# Mutating a nanobody against a DUF1858 protein

The target is a DUF1858 domain-containing protein from Bacillota.

Target sequence: MAKFTPQSLVEDILNNPEAVKVVESLVPGVSKNPMIKMVKKFTLEKLSSLPQANLPKEKLDRLLQELNDKVKD

Starting nanobody, numbered sequentially along the chain: QVQLVETGGGLVQAGGSLRLSCVASGGDSSPVIMGWFRQAPGKERDFVAGIYWSDGSAYYQDSVKGRFTISRDNAKNTVYLQMNSLKPEDTAVYYCKAILRGIRNPSIVYDVWGRGTLVTVSS

Here is the predicted structure of the unmutated complex.
């Protein structure tokens, strides 16, 4: 069972410091984007659908793989 | 293409109220989310309140909960911010922010800021 999926919420990432570190390594600066608080209830899939998020499907897939590999539960 | 126009800013005494409005016009589009940010002198632009267009749910920064209310008029692509019990620390330029998607072509996404409206709360 994958801990992180395309249906995971942005806030689930933000509330996990290990996950934030993984996101910053793949999408630098994302945690400091002022919009992040506004979209905290979006799923990662929905966020990926917005071009300004710079999270196309390839990056989303890598992010999910890295999150599930590196973030311990 | 898509423009956000804020109105309702001004000078008000502490404890007073203001109502901000923001109309999204242009393009054949529908909001995904609209909301408000503010920027006080010497500070970064910070989130205040947002409203998700799919279900109308609202979210607030903790410092404004209970004092500010965000609402919308779906038919007019308009968001409102009712600001009550205003404090001097609420003084800032308030910016409307929206993400919209094309109605006839949902692949088109608009990500726009308004020009801002100044709110000054005197003590």
């Amino acid at each position: 069972m994958a801990k992180f999926t395309p249906q995971s919420l942005v806030e689930d990432i933000l509330n996990n410091p290990e996950a934030v570190k993984v996101v910053e390594s793949l999408v630098p600066g994302v945690s400091k984007n002022p919009m992040i608080k506004m979209v905290k209830k979006f799923t990662l899939e929905k966020l990926s659908s917005l071009p300004q998020a710079n999270l196309p499907k390839e990056k989303l897939d890598r992010l999910l793989q890295e999150l599930n590999d590196k973030v311990k539960d | 293409q898509v423009q956000l126009v804020e109105t309702g800013g001004g000078l008000v005494q502490a404890g007073g109220s203001l109502r901000l409005s923001c109309v999204a016009s242009g393009g054949d589009s529908s909001p995904v989310i609209m909301g408000w940010f503010r920027q006080a002198p010497g500070k970064e632009r910070d989130f205040v309140a947002g409203i998700y267009w799919s279900d109308g749910s609202a979210y607030y920064q903790d410092s404004v909960k209970g004092r500010f209310t965000i609402s919308r008029d779906n038919a007019k692509n308009t968001v409102y911010l009712q600001m009550n019990s205003l404090k001097p620390e609420d003084t800032a330029v308030y910016y409307c922010k929206a993400i919209l998607r094309g109605i006839r072509n949902p692949s088109i996404v608009y990500d726009v800021w308004g020009r801002g409206t100044l709110v000054t709360v005197s003590s």

Every structure and outcome here is a computed prediction, and no binding has been measured.

## 1. I33Y + Y52N

Against the starting nanobody, our first reference, the I33Y + Y52N mutant loses on predicted affinity. Binder I33 in CDR1 rests on target M38 and F42. Binder Y52 in CDR2 lies against target K41 and F42 and hydrogen-bonds to the backbone of target M38, K40 and K41. The mutant cannot be placed reliably, and neither mutation can be blamed alone.

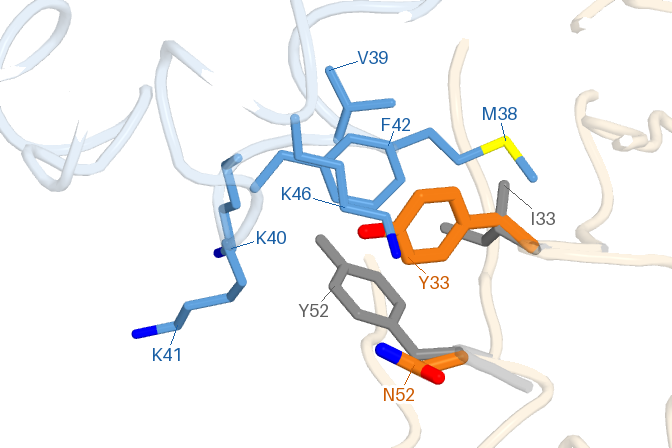
I33Y + Y52N laid onto the reference pose near target M38 and F42, with old side chains gray, new ones orange and target residues blue. The close-ups each come from a single predicted structure, whose polar contacts are dashed; the text follows the consensus of the predictions, so the two can differ.

## 2. R101S + S107D

Given R101S + S107D, predicted binding drops. In the binder's CDR3, R101 hydrogen-bonds to target S49, while S107 has no stable partner. The mutations make the loop more negative, but without a trustworthy pose the cause stays open.

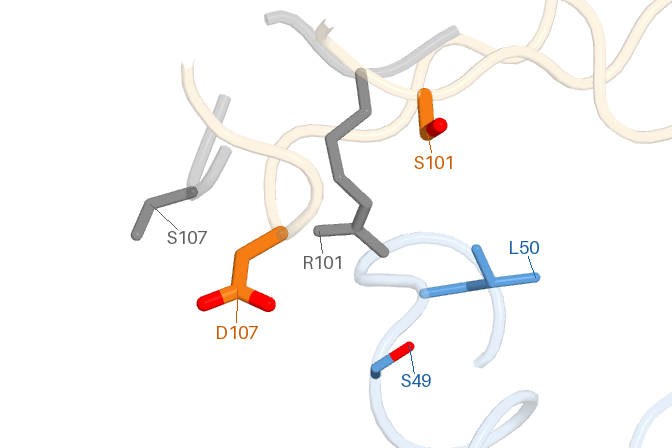
R101S + S107D, shown with target S49 and L50.

## 3. I99W + S107A

If I99W + S107A is tested, it is expected to come out ahead of the reference. Binder I99 in CDR3 touches target M35 and L50. Tryptophan keeps both and also reaches target V39, L47, Q52 and A53. Nearby, target Q52 gains a hydrogen bond from the backbone of binder L100 and contact with binder V109.

Binder position 107 still has no stable partner, so the likelier cause is the large ring filling a mostly hydrophobic patch, though it is not tested alone. Both mutations enter the reference.

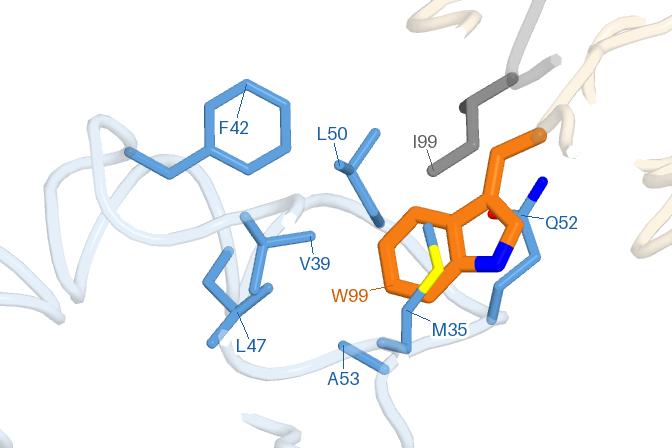
I99W among target M35, V39, L47, L50, Q52 and A53.

## 4. Y59Q + K97M

The Y59Q + K97M mutant loses to the reference on modelled affinity. In CDR2, glutamine keeps the tyrosine's contact with target K41, adds a hydrogen bond to its backbone and touches target F42. In CDR3, methionine meets target M35 and M38 as lysine does. Binder W99 loses target A53, but these contacts hardly explain the result.

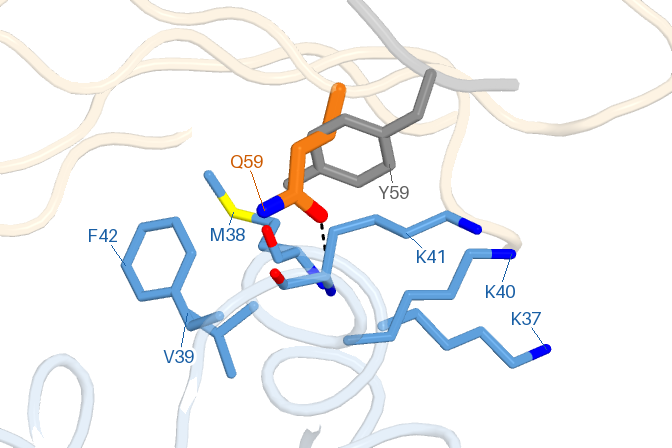
Y59Q beside target K41 and F42.

## 5. I33M + W99S

With I33M + W99S, predicted binding drops sharply, and no dependable pose emerges. Serine is too small to span the tryptophan's patch from target M35 to L50, while methionine puts a more flexible chain where binder I33 meets target M38 and F42. Lost hydrophobic packing is a plausible cause.

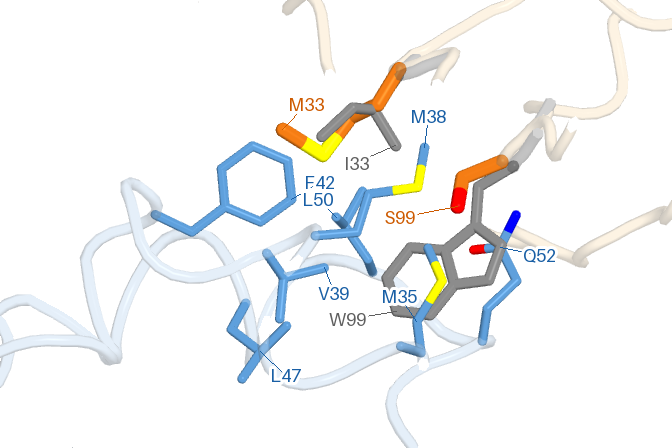
I33M + W99S laid onto the reference pose near target M35, M38, F42 and L50.

## 6. G35M + R101I

G35M + R101I is expected to finish behind the reference. Binder G35 in CDR1 only grazes target M38, whereas methionine contacts target M35 and M38. However, binder F37 and K97 lose target M38, and binder I33 trades target F42 for M35, suggesting that the added bulk displaces its neighbours. Binder position 101 also gives up target P51 and merely brushes target Q52.

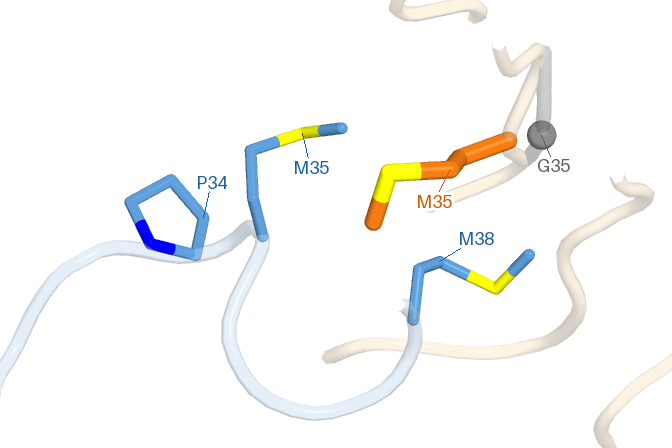
G35M near target P34, M35 and M38, with the old binder laid onto the new pose.

## 7. Y110I + D111P

Against the reference, Y110I + D111P loses heavily on predicted affinity. In CDR3, the backbone of binder Y110 hydrogen-bonds to target Q52, which binder D111 touches lightly. Proline restricts backbone shape and might distort this stretch, although the mutant has no reliable pose to confirm it.

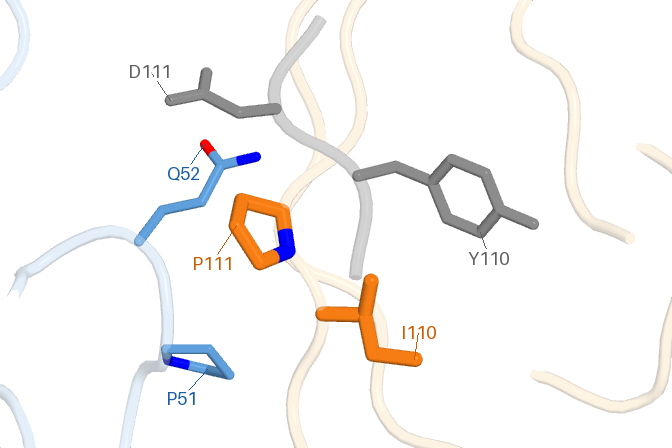
Y110I + D111P, shown with target P51 and Q52.

## 8. Y52L + L100F

Given Y52L + L100F, modelled binding falls. Leucine still meets target F42, but nothing replaces the tyrosine's hydrogen bonds to the backbone of target K41 and F42. Binder position 100 loses its backbone bond to target Q52, and binder W99 loses target A53. The cost may come from shedding polar contacts in both loops without compensation.

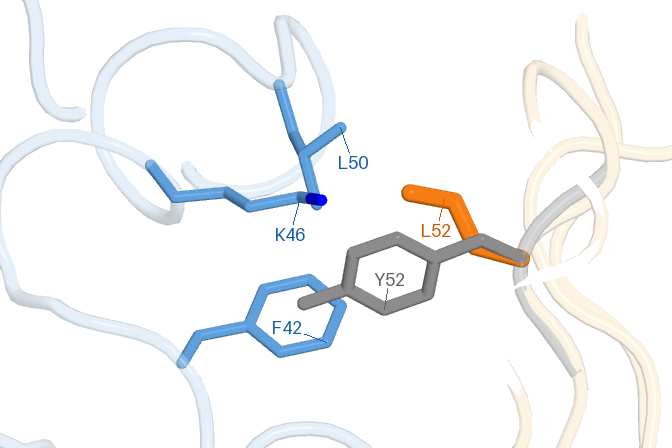
Y52L near target F42, K46 and L50, with the old binder laid onto the new pose.

## 9. V32I + Y59N

If tested, V32I + Y59N is predicted to come out ahead of the reference. Binder position 32 in CDR1 touches target L50 before and after. At binder position 59, the tyrosine's contact with target K41 gives way to hydrogen bonds with the backbone of target K37 and M38, plus contact with target K40. Binder F37 also gains target M35.

The short amide may suit this exposed backbone, though its effect cannot be separated from that of V32I. Both mutations are carried forward.

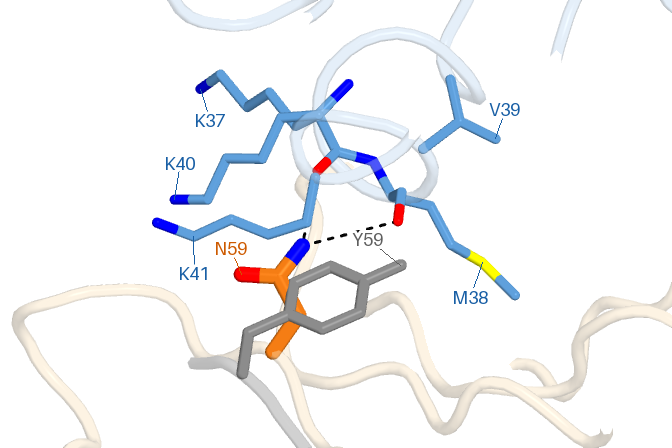
Y59N beside target K37, M38, K40 and K41.

## 10. V109G

The V109G mutant trails the new reference on predicted affinity. Binder V109 in CDR3 sits against target P51 and Q52, which glycine scarcely reaches. Some contacts appear, including a hydrogen bond from binder D111 to target Q52, but others vanish, including the salt bridge from binder D46 to target K37. Valine probably both supplies packing and steadies the loop.

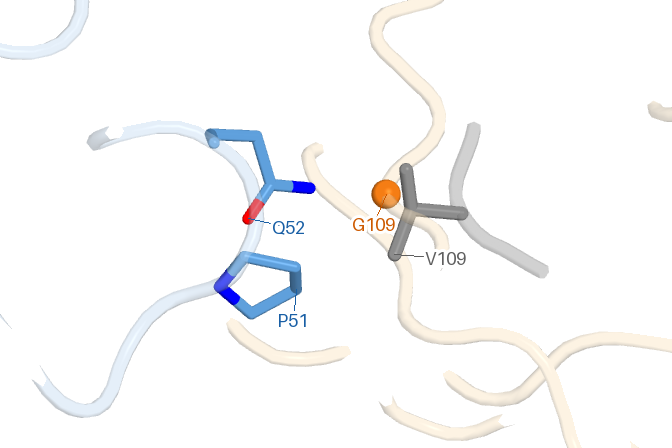
V109G near target P51 and Q52, with the old binder laid onto the new pose.

## 11. I32Q + W99F

With I32Q + W99F, computed binding drops. Glutamine exchanges contact with target L50 for a hydrogen bond to target Q52. Phenylalanine touches target M35, M38 and Q52 but misses V39, L47, L50 and A53. The pose shifts, and the salt bridge to target K37 breaks. The smaller ring seems unable to cover the tryptophan's patch.

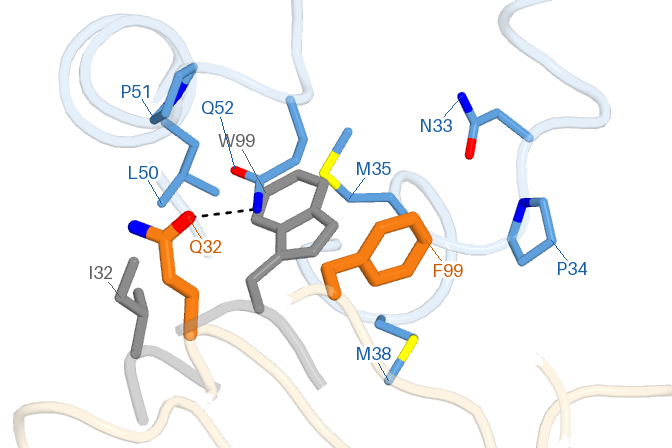
I32Q + W99F near target M35, M38, L50 and Q52.

## 12. G35L + W99H

G35L + W99H is expected to fall behind the reference. Leucine reaches target M35 and M38, but binder F37 loses both as the nanobody shifts, again suggesting crowding where glycine leaves room. Histidine, smaller and more polar than tryptophan, retains only target M35 and Q52.

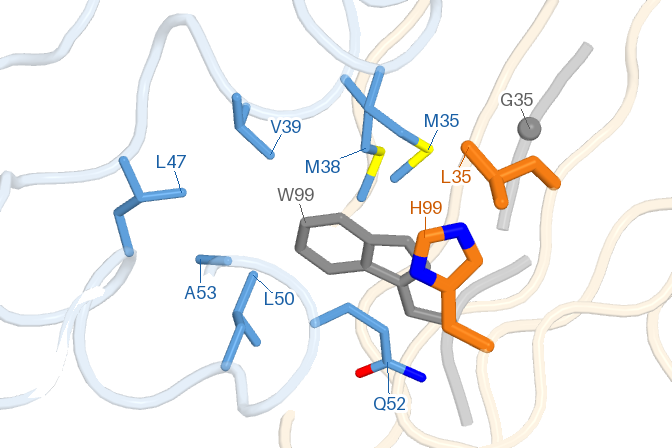
G35L + W99H near target M35, M38, L50 and Q52.

## 13. I33L + K97R

Against the reference, I33L + K97R loses by a wide margin on predicted affinity. Leucine keeps target M38 but swaps F42 for M35 and V39, while arginine keeps target M38 and loses M35. The binder moves, and its F37 leaves target P34 and M35. Both mutations preserve chemical class, so side-chain shape probably matters at one or both sites.

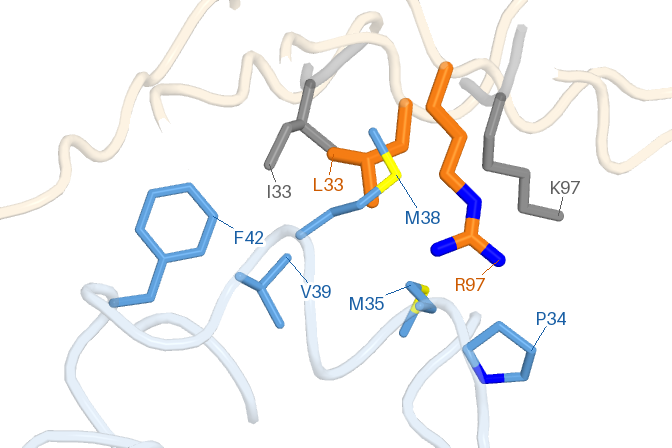
I33L + K97R among target M35, M38, V39 and F42.

## 14. Y52F + W99V

Given Y52F + W99V, predicted binding weakens. Lacking the hydroxyl, phenylalanine cannot hydrogen-bond to the backbone of target M38 and K41, and in a shifted pose it lies against target V39, F42 and L50. Valine reaches only target P34 and M35, and binder L100 and V109 lose target Q52. This again fits a need for bulk at binder position 99.

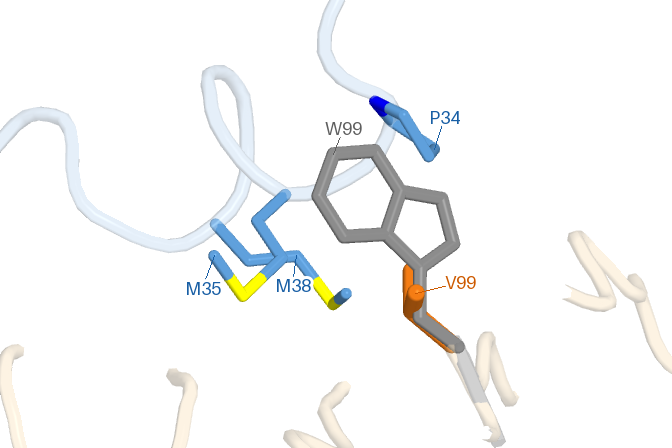
W99V near target P34, M35 and M38, with the old binder laid onto the new pose.

## 15. K97W + R101I

If tested, K97W + R101I is expected to land far behind the reference. Binder K97 lies against target M35 and M38, whereas binder R101 only skims target L50. A rigid ring may not fit where the slender lysine does, but the mutant's placement is too uncertain to tell.

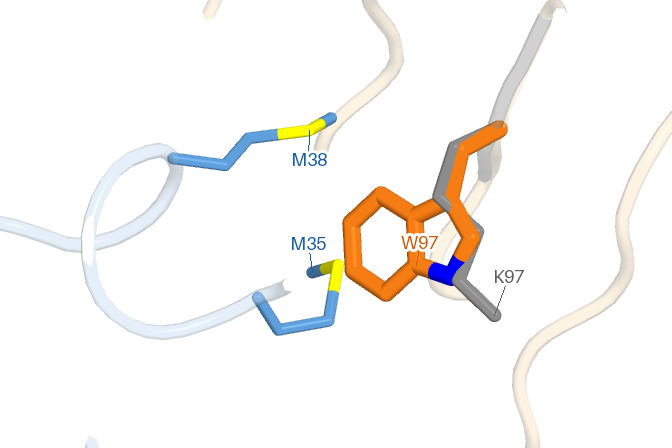
K97W laid onto the reference pose beside target M35 and M38.

## 16. Y52F + N59Y

The Y52F + N59Y mutant loses heavily on modelled affinity and has no reliable pose. It removes the binder's Y52 hydroxyl and N59 amide, which between them hydrogen-bond to the backbone of target K37, M38 and K41. Earlier references tolerate Y59, so losing both polar anchors together may be the problem.

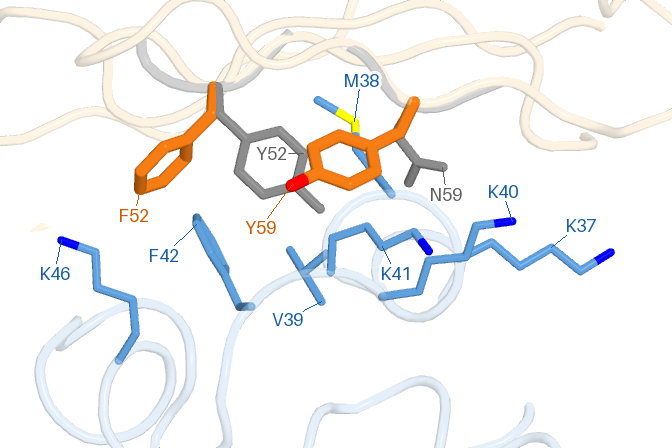
Y52F + N59Y laid onto the reference pose near target K37, M38, K41 and F42.

## 17. Y52D

Given Y52D, predicted binding rises. Aspartate gives up the tyrosine's hydrogen bonds to the target backbone, but keeps contact with target F42 and forms a salt bridge with target K46. Binder S54 also gains a hydrogen bond to that lysine, while binder F37 loses target M35. Pairing opposite charges apparently outweighs the losses, and the mutation is kept.

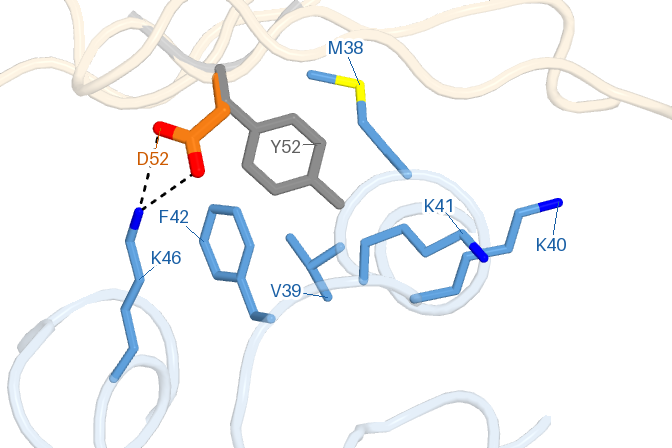
Y52D beside target K41, F42 and K46.

## What this target wants from a binder

The best design carries V32I + Y52D + Y59N + I99W + S107A. It has a confidently modelled interface and is predicted to bind far better than the starting nanobody.

Final sequence: QVQLVETGGGLVQAGGSLRLSCVASGGDSSPIIMGWFRQAPGKERDFVAGIDWSDGSANYQDSVKGRFTISRDNAKNTVYLQMNSLKPEDTAVYYCKAWLRGIRNPAIVYDVWGRGTLVTVSS

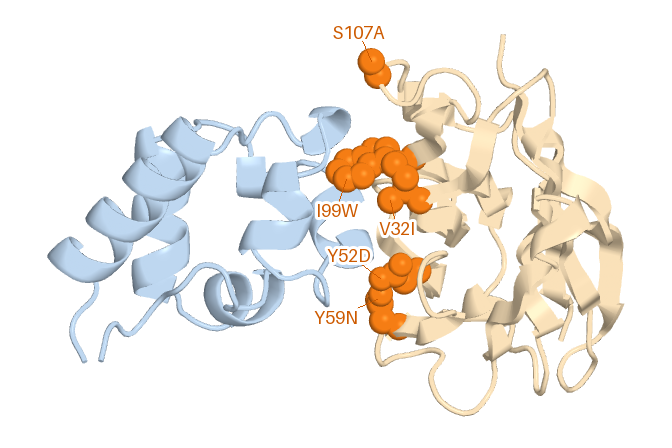
The final complex, with the target pale blue, the binder pale orange and the mutated side chains as orange spheres.

The predictions favor tryptophan at binder position 99, covering target M35, V39, L47, L50 and A53. Every smaller replacement fares worse, though each comes with a second mutation. Binder I33, F37, F47 and K97 surround target M38. Valine is preferred to glycine at binder position 109, against target P51 and Q52, and the backbone of binder L100 and Y110 hydrogen-bonds to that glutamine.

Along the target's lysine-rich stretch, the predictions favor short acidic or polar side chains. Binder D52, paired with target K46, is the only gain isolated by a single mutation. Binder D46 pairs with target K37, and binder N59 bonds to the backbone of target M38.

Mostly on the evidence of paired mutations, the predictions discourage bulk at binder position 35, replacing binder I33 or K97, proline at binder position 111, and removing polar contacts from CDR2 without supplying new ones.